# Binder design against an Acidocella Smr/MutS family protein

The target is an Smr/MutS family protein from an unclassified Acidocella, possibly a single domain of it.

Target sequence: ALEGAPAGLDKATWAKFRTQKIRAEARLDLHGHTATHAHAEVRRFLEAAHDLHMRCVEIITGQGEVIARELPHWLNAPGLRPLILAISHPHARNRGAVRVLLRRIRA

Starting minibinder: GNEDEEVWATVRIDEDGRPSPAYRADADPEVKDLLFELFEAKDKRKILELVRKMPNYKIEVEEKESGGEKYIIIRIRRKRQ

This is the structural model for those sequences.
Amino acid sequence: ALEGAPAGLDKATWAKFRTQKIRAEARLDLHGHTATHAHAEVRRFLEAAHDLHMRCVEIITGQGEVIARELPHWLNAPGLRPLILAISHPHARNRGAVRVLLRRIRA
Amino acid sequence: GNEDEEVWATVRIDEDGRPSPAYRADADPEVKDLLFELFEAKDKRKILELVRKMPNYKIEVEEKESGGEKYIIIRIRRKRQ
Repeated sequence: ALEGAPAGLDKATWAKFRTQKIRAEARLDLHGHTATHAHAEVRRFLEAAHDLHMRCVEIITGQGEVIARELPHWLNAPGLRPLILAISHPHARNRGAVRVLLRRIRA
Repeated sequence: GNEDEEVWATVRIDEDGRPSPAYRADADPEVKDLLFELFEAKDKRKILELVRKMPNYKIEVEEKESGGEKYIIIRIRRKRQ
């Protein structure tokens, strides 16, 4: 699962990511959508961000919603997990947003 | 104007010219397609040129300064019928 410190990520980078010192380069807002539509939009968003060499992005899901519960599972799936280095919630008690640190594209 | 009530997307352009878009998943496909084109833009002039190609949307451009950093915010709103 992607919900912990990633293997191979140095300690300083992980600390900066967890404390939001790495700026999100793009944001996707999923408020008010069905889970099926949101899943497709998350995939499109992350694939595009990765192809464009973005380092960090944010996905806004809202609180207590089906999408917020399902998003970590979508990110762990084989189609998206290879793009992702780490994830983090900005607020431990408010799960309405998820930060995603993306893997670099290899030459 | 008071006819635009909903922001579909914003783009922040840093001093280096790098765009940082934010968008709603339910924004029109045309808006999302434009934002993906903007991901590749490296020059604020090119970004503004691309945004002008959206005649069905109200475009607001604001220059801001915060914490010693200057940046541009572009807001894309859809007119409601």

All structures and binding effects described here are computed, and none has been measured.

## The second strand's far end and the first helix

What does A25S do, in the loop after the binder's second strand? Predicted binding is weaker than for the starting design, which remains the incumbent, the best design so far. A25 makes a backbone hydrogen bond with target D29 and packs against target L30, H33 and E41. The mutant has no reliable pose, suggesting that this snug spot accommodates a hydroxyl poorly.

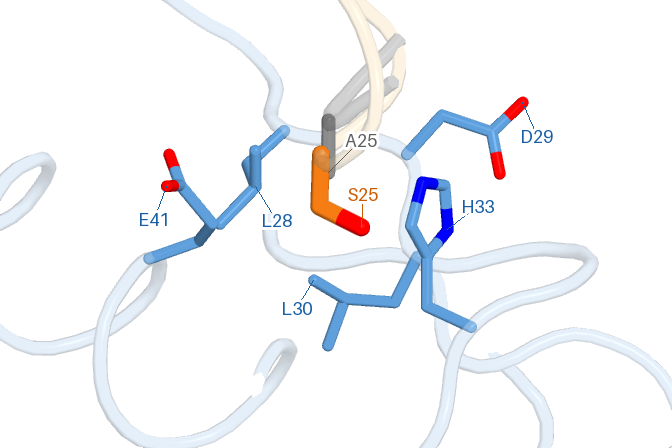
A25S beside target L28, D29, L30, H33 and E41, with the old side chain gray, the new one orange and target residues blue. Dashes in these pictures mark polar contacts in a single prediction; the text follows the consensus of the predictions, so the two can differ.

How does K32L, in the binder's first helix, compare? Predicted binding is about the same, so the incumbent stays. K32 forms a salt bridge with target E41 but also lies near the like-charged target R44. The mutant docks differently, with L32 just grazing target R81, so the tie says little about the salt bridge itself.

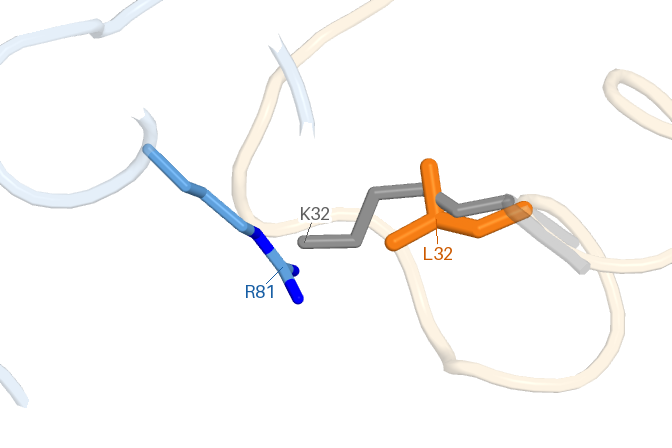
K32L near target R81, with the old binder laid onto the new pose.

What about F39Y, farther along that helix? The mutant is expected to be a stronger binder and becomes the incumbent. The ring still packs on target L52 and M54, and the tyrosine adds a hydrogen bond to target E25, a likely source of the gain. Binder F36 also trades its packing on target R44 for target L52.

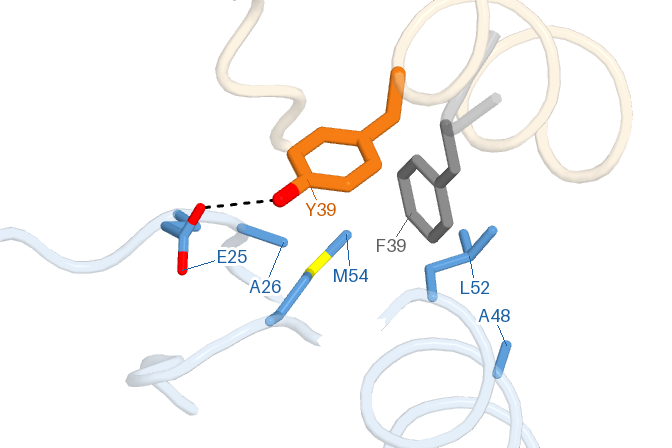
F39Y with target E25, A26, A48, L52 and M54.

What happens with E40F next door? It is predicted to diminish binding sharply and is dropped. E40 packs on target L52, which might seem to invite a hydrophobic replacement, yet the mutant cannot be placed with confidence. The ring may be too bulky, or the lost charge may matter.

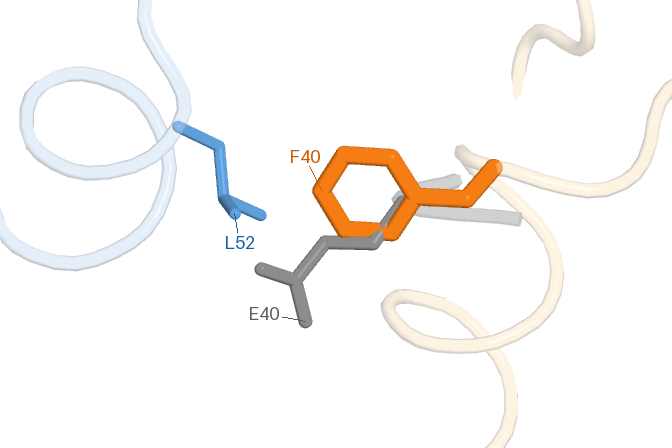
E40F beside target L52.

## Along the second strand

How does the binder fare with P19K/A22I? The predicted effect is strongly negative, and the incumbent stands. P19 only brushes target E25, while A22 packs on target R27. No dependable pose emerges for the mutant, and either mutation could be responsible.

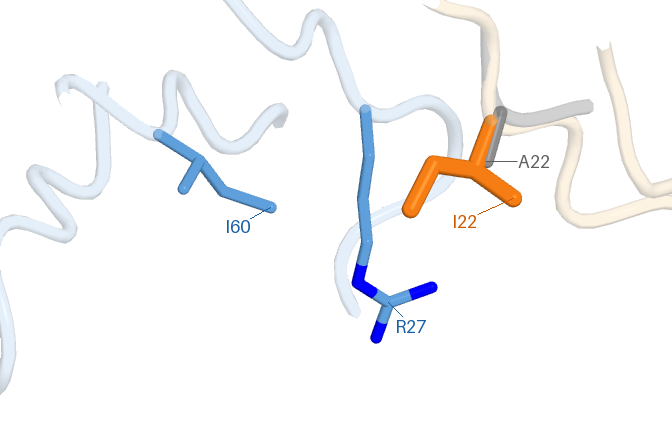
A22I near target R27 and I60, with the mutant laid onto the earlier design's pose.

And with S20T/A22T? This mutant is more likely to bind, by the model, and takes over as incumbent. T20 keeps the serine's hydrogen bond to target R23 and adds packing on target E25, while T22 packs on target R27 as alanine did. The like-charge encounter with target R23 moves from binder R12 to binder R18. Threonine favors strand geometry and may steady this segment, though the two mutations' shares cannot be separated.

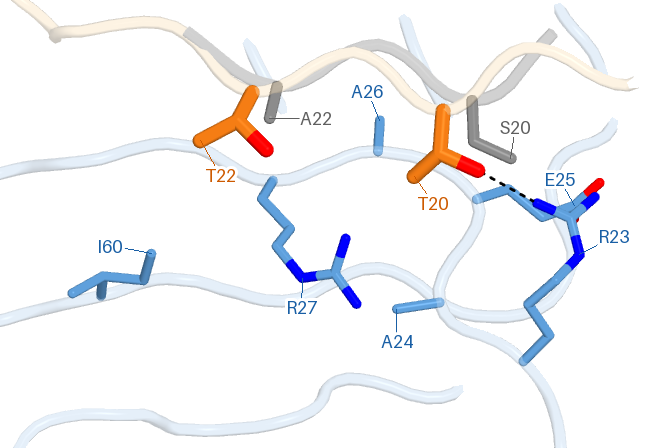
S20T/A22T with target R23, A24, E25, A26, R27 and I60.

What does R24Y do at the end of the strand? Predicted binding is much weaker, so R24 stays. The arginine only skims target D29, whereas tyrosine packs against it, and binder F36 loses its contact with target F45. Closer packing may be a poor substitute for a positive charge near an aspartate.

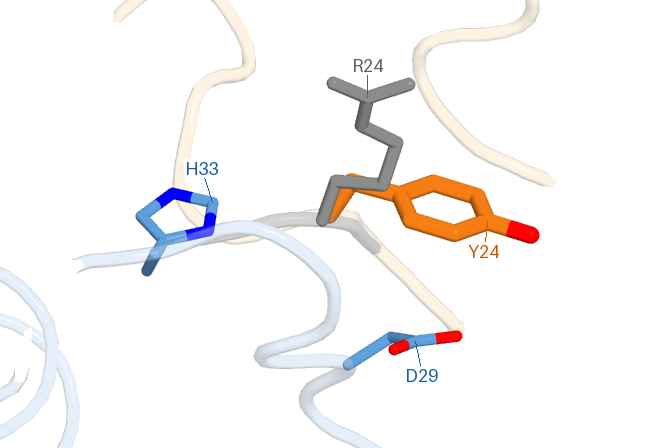
R24Y beside target D29 and H33.

What follows from T22F/A25N, spanning the strand and its loop? The mutant is expected to be a far weaker binder and is set aside. In the incumbent, T22 rests on target R27, and A25 bonds to the backbone of target D29 while packing on target H33 and E41. The mutant has no convincing pose. A larger polar residue at position 25 is suspect given A25S, but F22 could also contribute.

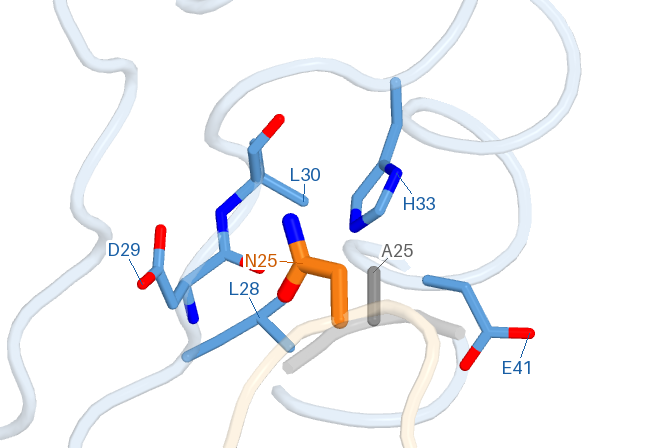
A25N among target L28, D29, L30, H33 and E41, with the mutant laid onto the earlier design's pose.

How does the small side chain of R24S perform? It is predicted to diminish binding greatly, leaving the incumbent in place. Like arginine, serine only brushes target D29, and it also grazes target H33. Binder D14 gains a salt bridge with target R23 and binder D26 a hydrogen bond to target H33, while binder T20 loses its bond to target R23. These exchanges do not clearly explain the drop, but both replacements so far remove the positive charge at position 24.

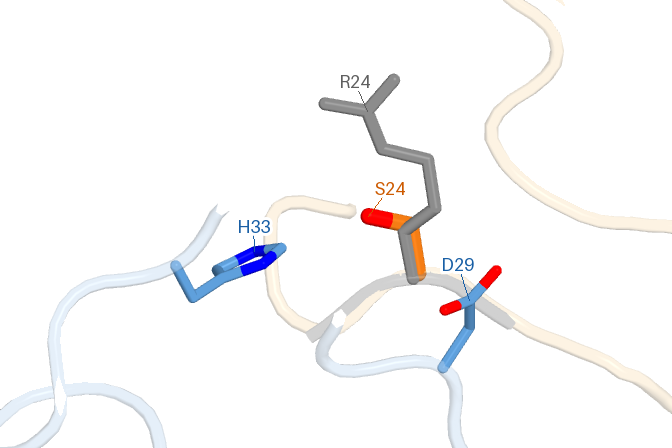
R24S beside target D29 and H33.

## The helix face and the strand beside it

What is the effect of F36Y in the first helix? Predicted binding hardly changes, and F36 is retained. Phenylalanine packs on target F45, A48, L52 and M54, whereas tyrosine keeps only A48 and L52. Unlike at position 39, the added hydroxyl finds no hydrogen-bond partner on the target.

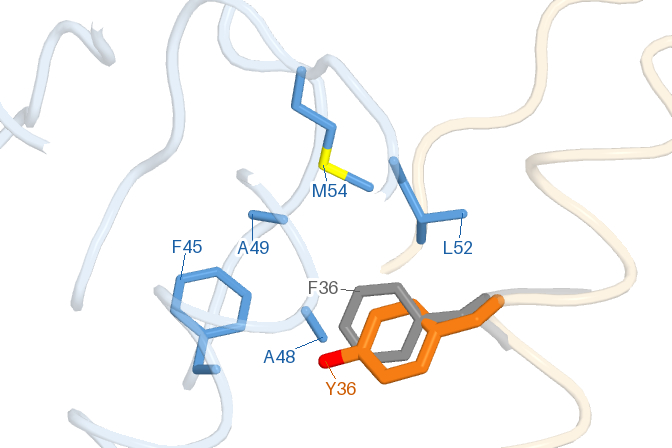
F36Y facing target F45, A48, A49, L52 and M54.

What of P21K/E40N, which alters both strand and helix? The mutant is much less likely to bind, by the model, and is discarded. P21 packs on target A26 and pairs with the backbone of target R27, while E40 lies against target L52. With both replaced the pose becomes uncertain, and the loss cannot be assigned to either alone.

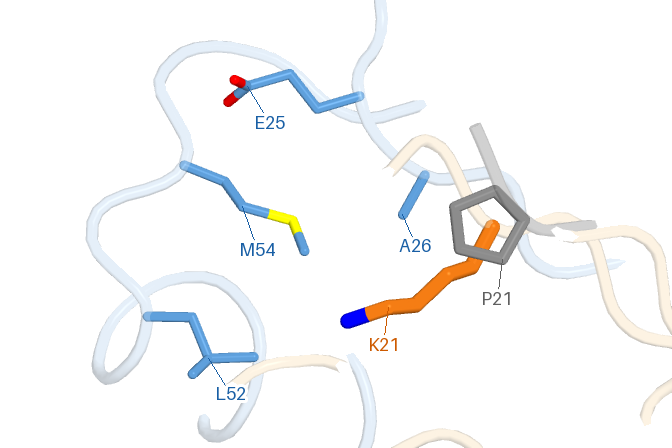
P21K with target E25, A26, L52 and M54.

How does K32I compare with the incumbent? The predicted effect is neutral, so K32 remains. Isoleucine makes only glancing contact with target E41, giving up the salt bridge but also removing the positive charge near target R44. These effects may cancel, and together with K32L the result suggests that the bridge is dispensable.

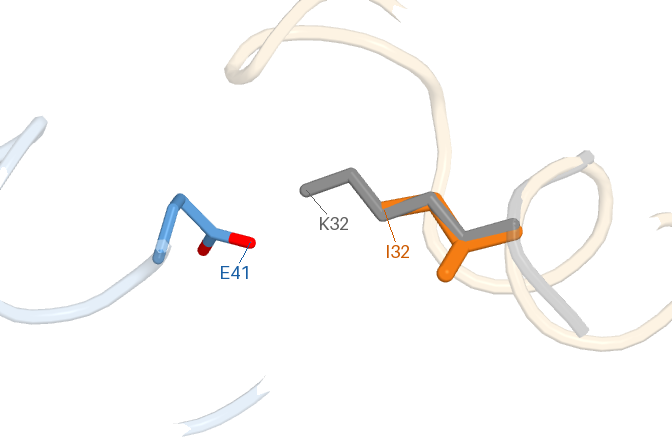
K32I beside target E41.

## The strand's pairing with the target

What does Y23R do in the binder's second strand? Predicted binding is far weaker, and the mutation is not kept. Y23 forms backbone hydrogen bonds with target R27 and D29 and packs on target L28 and F45. The mutant lacks a trustworthy pose. Arginine could in principle make the same backbone bonds, so the likelier problem is replacing an aromatic ring with a charge against hydrophobic residues.

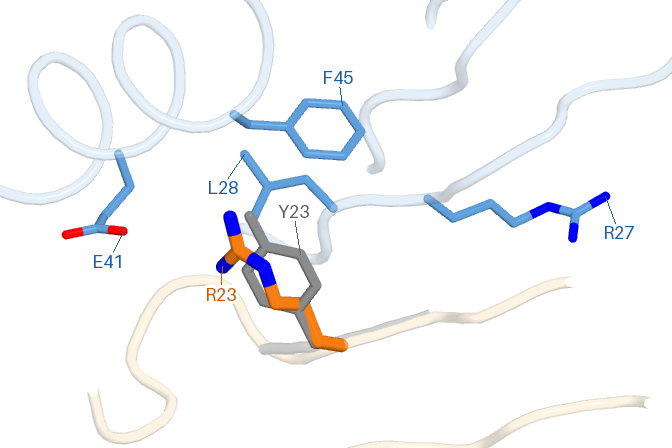
Y23R near target R27, L28, E41 and F45, with the mutant laid onto the earlier design's pose.

What about T22S, one residue earlier? The mutant is expected to bind about as well as the incumbent, which stays. Without threonine's methyl group, packing on target R27 fades to a light touch, so that contact seems to contribute little.

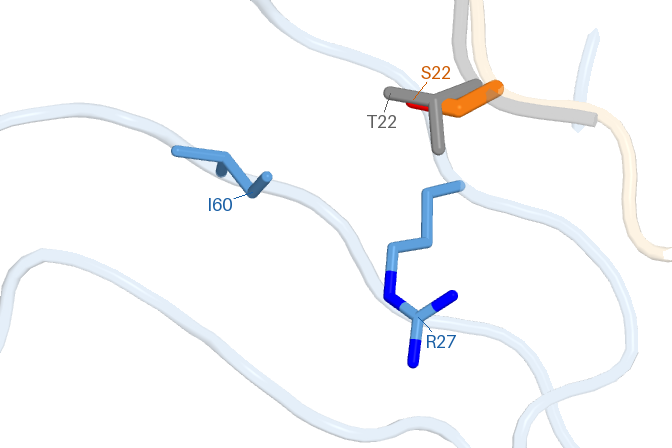
T22S near target R27 and I60.

How does P21I/L38A/I59V fare, with mutations in the second strand, first helix and third strand? The predicted effect is positive, and this mutant becomes the incumbent. I21 keeps the packing on target A26 and the backbone bond to target R27, and adds a backbone bond to target E25. Proline lacks the amide hydrogen that isoleucine can donate, so extended strand pairing is a plausible explanation.

Elsewhere, the backbone of binder P19 gains a hydrogen bond to target R23, and binder R24 now packs on target D29. Like-charge encounters disappear between binder R18 and target R23, and between binder K32 and target R44. Positions 38 and 59 make no steady target contact before or after, but they could act through the fold, so P21I cannot take sole credit.

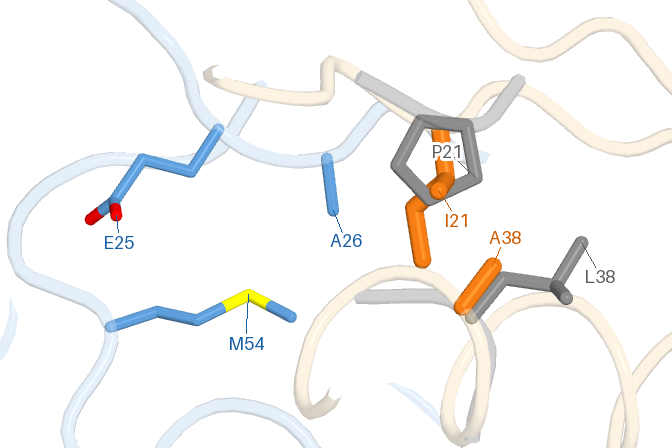
P21I/L38A with target E25, A26 and M54.

What does R24K do? Predicted binding is essentially unchanged, and the incumbent stays. Lysine packs on target D29 just as arginine does. Set against tyrosine and serine, this suggests that a long, positively charged side chain suits the position.

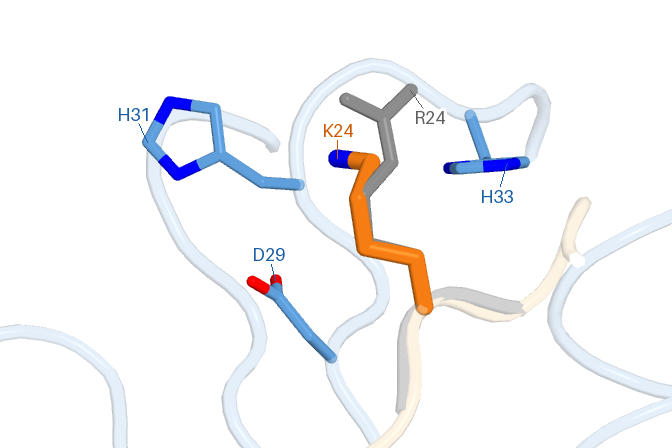
R24K with target D29, H31 and H33.

## The complex and the target's preferences

The best design carries S20T/P21I/A22T/L38A/F39Y/I59V. It has a confidently modelled interface and is predicted to bind far more strongly than the starting design.

Final sequence: GNEDEEVWATVRIDEDGRPTITYRADADPEVKDLLFEAYEAKDKRKILELVRKMPNYKVEVEEKESGGEKYIIIRIRRKRQ

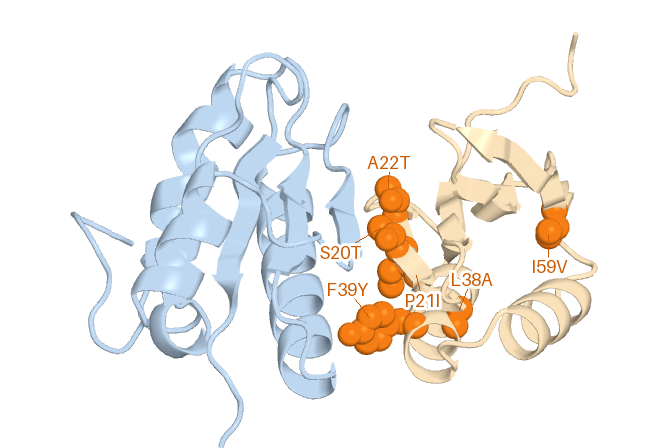
The whole final complex, with the target pale blue, the binder pale orange and side chains that differ from the start as orange spheres.

The predictions favor a binder strand and loop that pair with the backbone of target E25, R27 and D29 through binder positions 21, 23 and 25. The best design has isoleucine at 21, able to donate a backbone hydrogen bond, aromatic Y23 against target L28 and F45, and small A25 against target H33 and E41. Position 20 offers a hydroxyl to target R23, position 22 accepts alanine, serine or threonine, and position 24 prefers arginine or lysine near target D29.

On the binder's helix, the predictions favor aromatic rings at 36 and 39 over the hydrophobic patch around target L52 and M54, with tyrosine at 39 reaching target E25. Glutamate is best retained at 40, while position 32 is more forgiving.

They argue against arginine at binder position 23, tyrosine or serine at 24, serine at 25 and phenylalanine at 40. The pairs P19K/A22I, T22F/A25N and P21K/E40N are also disfavored, although none of their mutations was tested alone.